The target is a DUF3168 domain-containing protein.

Target sequence: MTDLIKYVDKFLKDIFEPYEADVYYQEADKEVIKLPYVVYDSQSDAISRVREDFVFTVHIWGHEADILIRDEASQKIKDYIKDGTLKTQCVPMTIAVDFIGRSDVPVEDQQIRVKEVRFRVRYYDM

Starting nanobody, numbered sequentially along the chain: DVQLVESGGGVVQPGGSLRLSCVASGYTGSYAYMGWYRQAPGKEREKVAHIYSNGYTYYADSAKGRFTISRDESKNTVYLQMNSLRPEDTAAYYCRAFALKLWKAYWGQGTLVTVSS

Predicted complex (target, then binder):
Amino acid sequence: MTDLIKYVDKFLKDIFEPYEADVYYQEADKEVIKLPYVVYDSQSDAISRVREDFVFTVHIWGHEADILIRDEASQKIKDYIKDGTLKTQCVPMTIAVDFIGRSDVPVEDQQIRVKEVRFRVRYYDM
Amino acid sequence: DVQLVESGGGVVQPGGSLRLSCVASGYTGSYAYMGWYRQAPGKEREKVAHIYSNGYTYYADSAKGRFTISRDESKNTVYLQMNSLRPEDTAAYYCRAFALKLWKAYWGQGTLVTVSS
């Protein structure tokens, strides 16, 4: 796990601890998975010799009854990006963080709801 | 600031019943869940039951059929009715509540339940 992934993993785990949602990188453990849970992944692009952008996609899986909790969780992610909490947690890495957006992801089981949250980490390797 | 105070613990014989109460104060918003955990001597703390703000309930396998969680929203109080108690239910019982707008969960100090003849 790269240093950036380690920082983002902790950031998400701290946010989701009061909800008691397990947080998984890339893939949830299907043998022990229970609602609620979070799965996140990243994709990166080299922008220049010294800049790489990472887009993180976070999927918050939960029961339909918990929709207000997932809405508030998505807002906490946005707020902590906006106030510099993630940037501060990633020191000494040189990063800037942008909130991209959030949406509801349709799933066939009407008792399950998925909220998607996306944000960008611009990493400068100078 | 947010405080959780448990009560209702005590000593009972096997097969007996107890009703635990947890009163939350210091926060005027909605609790996303309130619930009960327990920790027996030498063991890890385990979840027993939760009740969510919409009325949904969760029970651990060890509690199903014997324990009932309920809440009184007007008093910010959650209850755990424990029936058919067994010696293995002996533990310190802790209340946990998740204050939604604070995005923080709080613990009570615990109440002791002892089931012995």
């Amino acid at each position: 796990m790269t240093d950036l992934i380690k920082y983002v993993d902790k950031f998400l785990k701290d946010i989701f601890e009061p909800y008691e949602a397990d947080v998984y990188y890339q893939e949830a453990d299907k043998e022990v998975i229970k609602l609620p849970y979070v799965v996140y992944d990243s994709q990166s692009d080299a922008i220049s010799r010294v800049r790489e952008d990472f887009v993180f996609t976070v999927h918050i899986w939960g029961h339909e009854a918990d929709i207000l909790i997932r809405d508030e969780a998505s807002q906490k992610i946005k707020d902590y990006i906006k106030d510099g909490t993630l940037k501060t947690q990633c020191v000494p890495m040189t990063i800037a963080v942008d909130f991209i957006g959030r949406s509801d992801v349709p799933v066939e089981d009407q008792q399950i709801r998925v909220k998607e949250v996306r944000f960008r980490v611009r990493y400068y390797d100078m | 600031d947010v405080q959780l105070v448990e009560s209702g613990g005590g000593v009972v014989q096997p097969g007996g019943s107890l009703r635990l109460s947890c009163v939350a104060s210091g926060y005027t918003g909605s609790y996303a869940y309130m619930g009960w955990y327990r920790q027996a001597p030498g063991k890890e703390r385990e979840k027993v039951a939760h009740i969510y703000s919409n009325g949904y309930t969760y029970y651990a396998d060890s509690a199903k059929g014997r324990f009932t969680i309920s809440r009184d929203e007007s008093k910010n109080t959650v209850y755990l009715q424990m029936n058919s108690l067994r010696p293995e239910d002996t533990a310190a019982y802790y209340c946990r509540a998740f204050a939604l707008k604070l995005w923080k969960a709080y613990w009570g100090q615990g109440t002791l339940v002892t089931v012995s003849s």

Every structure and binding outcome described here was computed rather than measured.

The starting nanobody served as the template for trial 1, which made R96D and F98Y in its CDR3 loop. R96 had formed salt bridges with the target's E17 and E20, and F98 had rested against target P18 and Y19. The predicted effect on binding was strongly unfavorable, and the variant could not be placed reliably. Aspartate probably put a negative charge beside the glutamates that arginine had attracted, though the tyrosine may also have contributed.

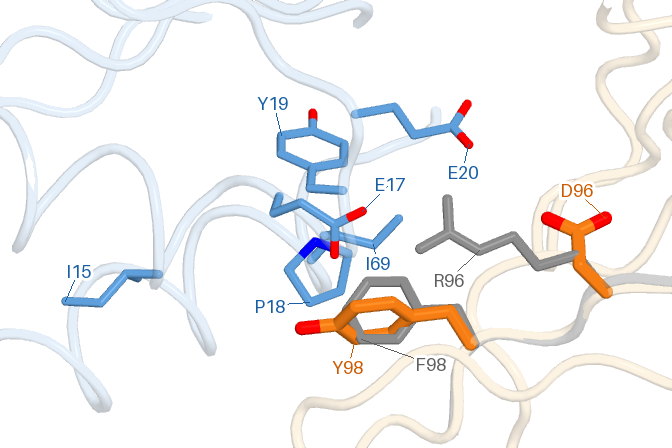
R96D and F98Y laid onto the template's pose near target E17, P18, Y19 and E20, with old side chains gray, new ones orange and target residues blue. Dashes in these pictures mark polar contacts in a single prediction; the text goes by what most predictions agree on, which may be fewer bonds.

Trial 2 paired Y33E in CDR1 with W103T in CDR3. Y33 had hydrogen-bonded to the backbone of target P18. W103 had bonded to the backbone of target I15 and lain against the helical residues I15, I69, E72, A73 and K76. The pair was predicted to make the binder stick much less tightly, and no dependable pose emerged. Threonine is probably too small to cover the tryptophan's patch, and glutamate cannot normally donate a hydrogen bond as tyrosine does.

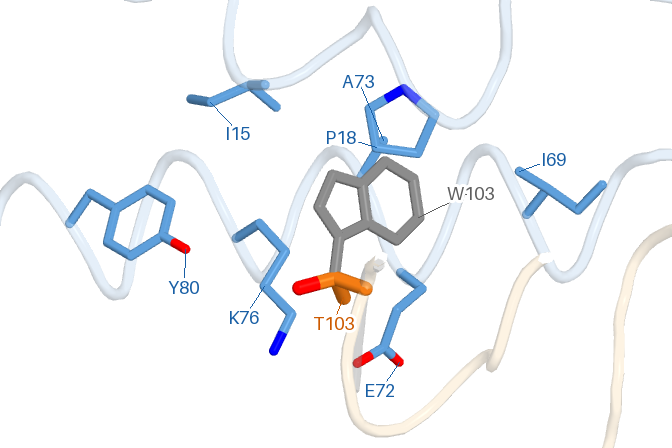
W103T laid onto the template's pose near target I15, I69, E72, A73 and K76.

Trial 3 combined A32M in CDR1 with F98R. The binder's A32 had touched target I69, and F98 had met P18 and Y19. Modelled binding after these mutations was far weaker, with no trustworthy placement. Methionine may have crowded I69, or arginine may have buried a charge against a largely nonpolar surface.

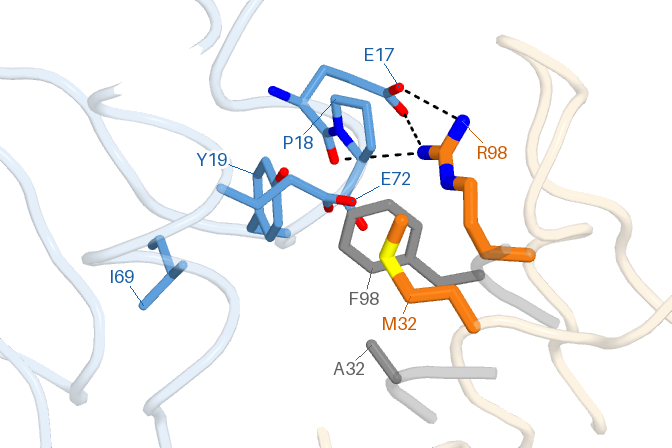
A32M and F98R near target P18, Y19 and I69.

Trial 4 tried Y52R in CDR2, where the tyrosine had leaned on target I69, together with F98W at the contact with target P18 and Y19. The variant's predicted affinity decreased sharply, and its position on the target was uncertain. Either a charge near I69 or a bulkier ring at 98 could have been responsible.

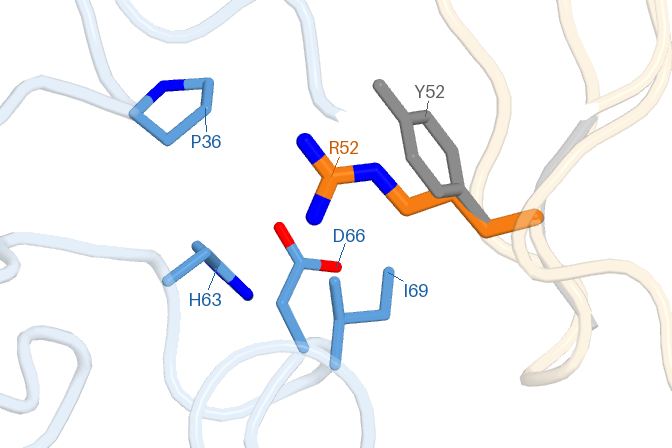
Y52R laid onto the template's pose near target H63, D66 and I69.

Trial 5 introduced Y33N and R96K, replacing the binder's hydrogen-bond partner for target P18 and its salt-bridge partner for E17 and E20. The computed effect on binding was unfavorable. N33 only grazed target I69, and K96 paired with E20 but not E17. The binder's L100 gained contact with target L68, while its N54 lost a bond to the A65 backbone and its A105 left P18. The shorter side chains probably could not reach all the old partners.

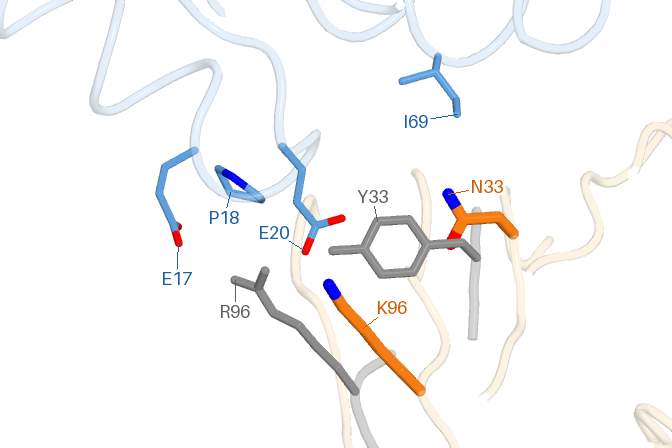
Y33N and R96K near target E17, P18, E20 and I69.

Trial 6 made S30I and A32G in CDR1. S30 had no lasting contact with the target, while A32 had sat against I69. Put simply, the binder was now expected to stick more tightly, and this variant became the template. I30 brushed target L68, G32 barely reached I69, and the binder's F98 traded target Y19 for I69. Removing alanine's methyl group may have made room for that shift, although the isoleucine could also have helped.

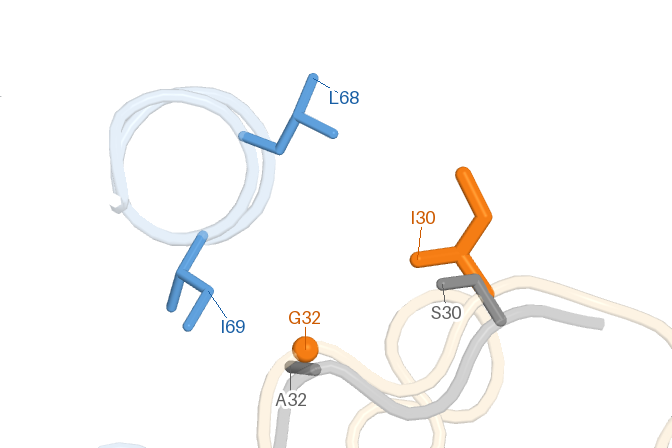
S30I and A32G near target L68 and I69.

Trial 7 changed CDR2 with Y52V and N54T. Y52 had pressed against target D66 and I69, and N54 had touched A65 in a target loop and hydrogen-bonded to its backbone. Predicted binding after the pair was stronger, so both mutations joined the template. V52 only skimmed A65 and D66, T54 kept the backbone bond, and the binder's L100 gained contact with target L68. Smaller side chains here may have let the neighboring loops settle better against the helix.

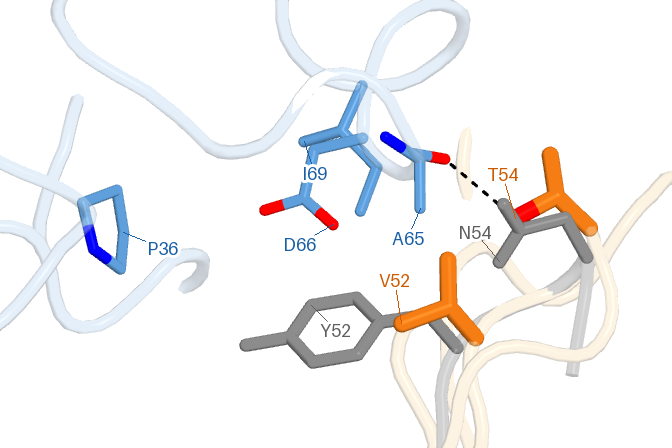
Y52V and N54T near target A65, D66 and I69.

Trial 8 tested T54R and L100T. T54 had bonded to the target's A65 backbone, and L100, in CDR3, had covered target L68, I69 and E72. The variant's modelled affinity fell steeply, and no convincing complex formed. Threonine likely offered too little hydrophobic surface at 100, and arginine may have been too long for the short-range bond at 54.

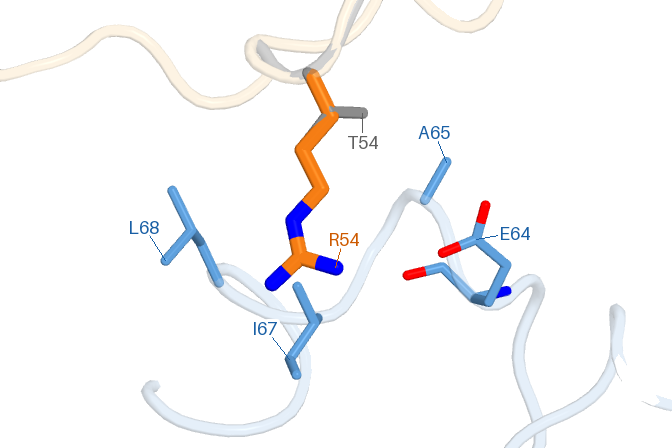
T54R laid onto the template's pose near target E64, A65 and L68.

Trial 9 combined Y56H in CDR2 with R96K. Y56 had rested on target H63, in a strand, and on A65. In this template, R96 had a salt bridge with target E20 and a hydrogen bond to the P18 backbone. The predicted effect was strongly unfavorable, leaving the pose unresolved. Lysine keeps the charge but lacks arginine's broad hydrogen-bonding group, which may have mattered, as may histidine's smaller ring.

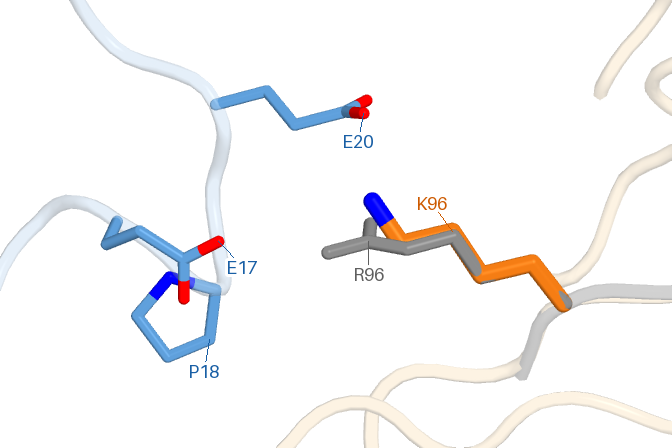
R96K laid onto the template's pose near target E17, P18 and E20.

Trial 10 made R96N and F98L. R96 had held target P18 and E20, and F98 had lain against P18 and I69. The binder was predicted to stick much less tightly. Its pose shifted, N96 found no stable partner, L98 touched only I69, and its K101 stopped resting against target E72. Losing the charge at 96 plausibly removed an anchor, though this trial alone could not separate the mutations.

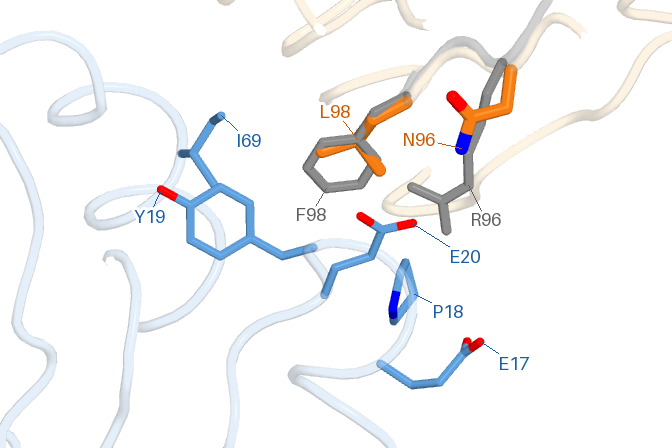
R96N and F98L near target P18, E20 and I69.

Trial 11 restored two starting residues with I30S and V52Y. I30 had lightly touched target L68, and V52 had done the same with A65 and D66. Computed binding after the reversions was weaker. S30 made no consistent contact, while Y52 again pressed on target D66 and I69. That extra contact did not offset whatever was lost, suggesting that I30, V52 or both had contributed to the earlier gains.

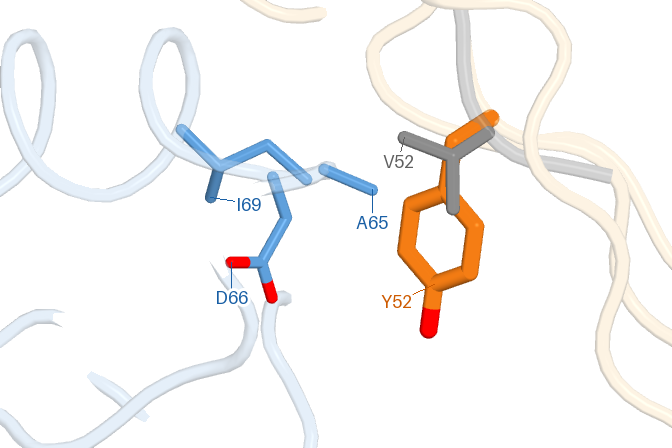
V52Y near target A65, D66 and I69.

Trial 12 paired G32F with V52T. G32 had been at the edge of target I69, and V52 at the edge of A65 and D66. The variant's predicted affinity dropped substantially. F32 lay against D66 and I69, T52 grazed D66, and the binder's W103 gained target Y19. However, T54 lost its bond to target A65, and L100 left L68. Since threonine is about the size of valine, the likelier cause was the new ring wedging the surfaces apart.

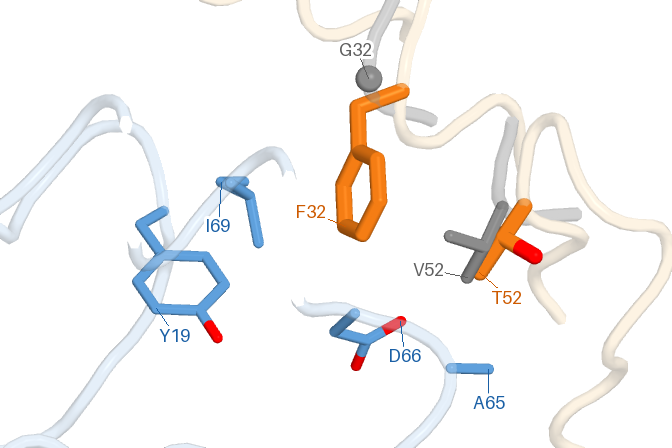
G32F and V52T near target A65, D66 and I69.

Trial 13 tried Y33R and Y56F. Y33 had hydrogen-bonded to target E20 and the P18 backbone, and Y56 had covered H63 and A65. The modelled effect on binding was unfavorable. F56 kept its contacts, while R33 formed salt bridges with target E20 and D66, touched Y19 and bonded to its backbone. The binder's W103 moved from target I15 to Y19, and its A105 left P18. The new charge pairs may not have repaid the cost of burying arginine and losing tyrosine's bond to P18.

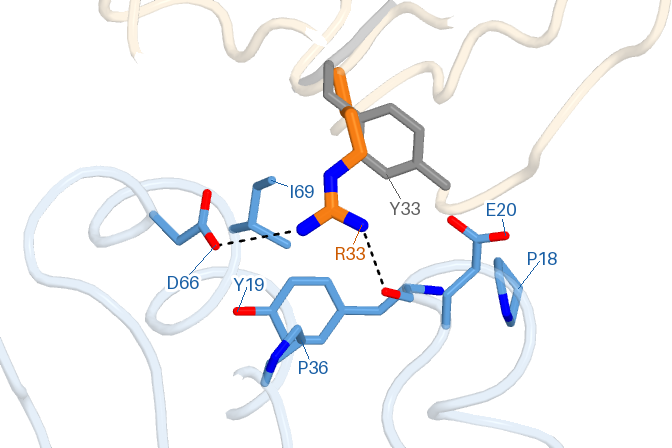
Y33R near target P18, Y19, E20 and D66.

Trial 14 made F98I alone, replacing the ring that had met target P18 and I69. This mutation was expected to make the binder stick far less tightly, and it gave no reliable pose. Isoleucine is also hydrophobic, so shape was the likely problem: its branch next to the backbone may have fitted poorly.

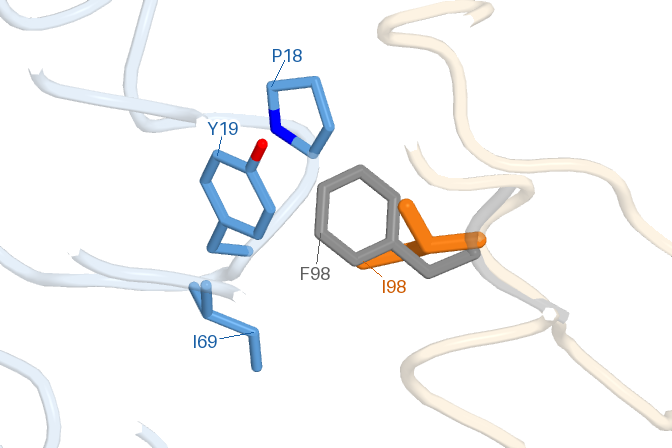
F98I near target P18, Y19 and I69.

Trial 15 introduced S53V and Y56T in CDR2. S53 had just reached target L68, and Y56 had spanned H63 and A65. Predicted binding after the pair was much weaker. V53 still only brushed L68, and T56 kept A65 but lost H63. The missing aromatic contact is a plausible cause, although the valine cannot be ruled out.

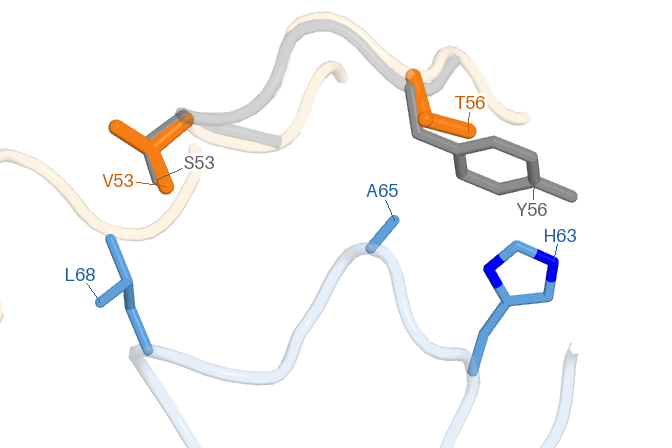
S53V and Y56T near target H63, A65 and L68.

Trial 16 made F98L alone, at the contact with target P18 and I69. The variant's predicted affinity increased, and it became the template. L98 kept I69, while the binder's W103 gained target P18 and Y19 and stopped resting against I15. Leucine branches farther from the backbone than isoleucine, and may have filled the site while leaving the tryptophan room to settle. The result also pointed to R96N as the damaging mutation in trial 10.

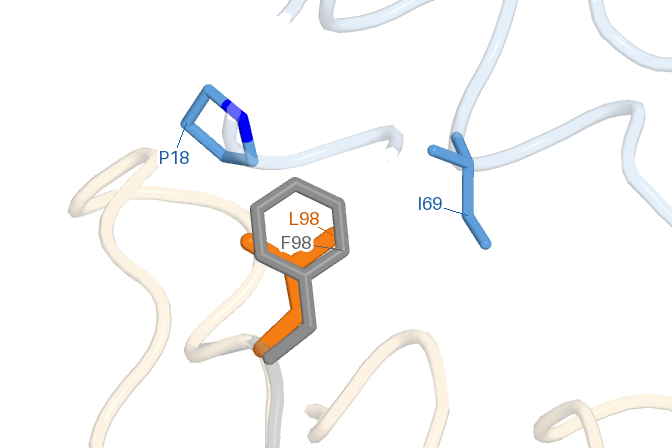
F98L near target P18 and I69.

Trial 17 combined Y58G in CDR2 with R96I. Y58 had hydrogen-bonded to target D66, and R96 had formed salt bridges with E17 and E20. The computed effect was strongly unfavorable, with no credible placement. Neither new side chain can make those polar interactions, so both mutations may have contributed.

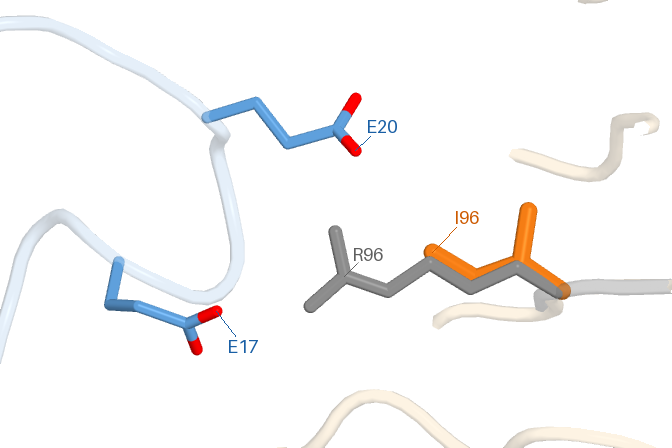
R96I laid onto the template's pose near target E17 and E20.

Trial 18 tested V52F and L100Y. V52 had skimmed target A65, D66 and I69, and L100 had fitted against L68, I69 and E72. The binder was predicted to stick much less tightly, and its pose was uncertain. Adding aromatic rings at both positions may have overfilled the space around I69.

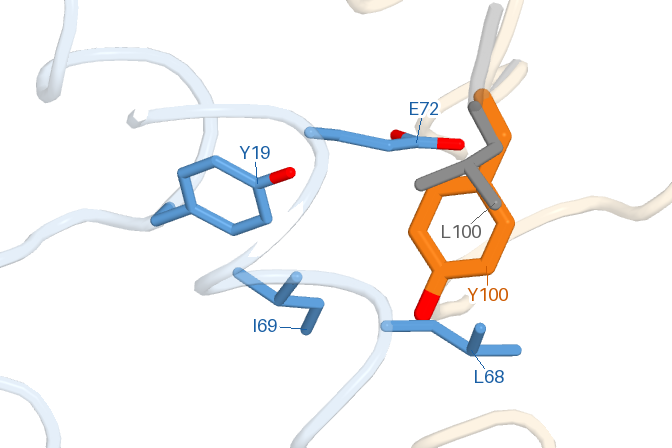
L100Y near target L68, I69 and E72.

The best design came from trial 16 and carried S30I, A32G, Y52V, N54T and F98L. Its interface was modelled with confidence, and its predicted binding was far better than the starting nanobody's.

Final sequence: DVQLVESGGGVVQPGGSLRLSCVASGYTGIYGYMGWYRQAPGKEREKVAHIVSTGYTYYADSAKGRFTISRDESKNTVYLQMNSLRPEDTAAYYCRALALKLWKAYWGQGTLVTVSS

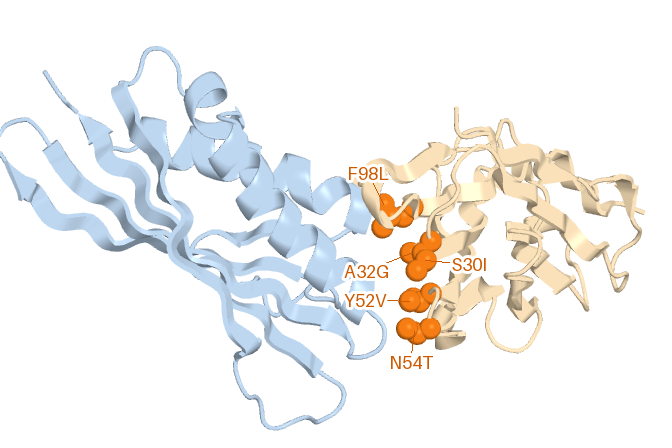
The whole final complex, with the target pale blue, the binder pale orange and side chains that differ from the start as orange spheres.

The predictions favor a binder that fits closely around the target's I69 without crowding it. That means leucine at binder positions 98 and 100, and tryptophan at 103 to span the helical surface from P18 to K76. Nearby, they favor I30 with G32 and V52 with T54, each gained as a pair.

Around that core, the predictions favor positive charges and hydrogen-bond donors facing the target's acidic residues. The binder's R96 meets E17 and E20, its framework residues Y37 and K47 also hold E20, its K101 pairs with E72, and its Y58 bonds to D66. Binder Y33 and T54 reach the target backbone at P18 and A65, and an aromatic ring at 56 covers H63.

The mutations to avoid are isoleucine at 98 and, on the evidence of paired changes, any of the tested replacements for R96, bulky residues at 32 or 52, and trimming of the side chains at 33, 56, 58, 100 or 103. Added contacts, even salt bridges, did not ensure better predicted binding when existing ones were displaced.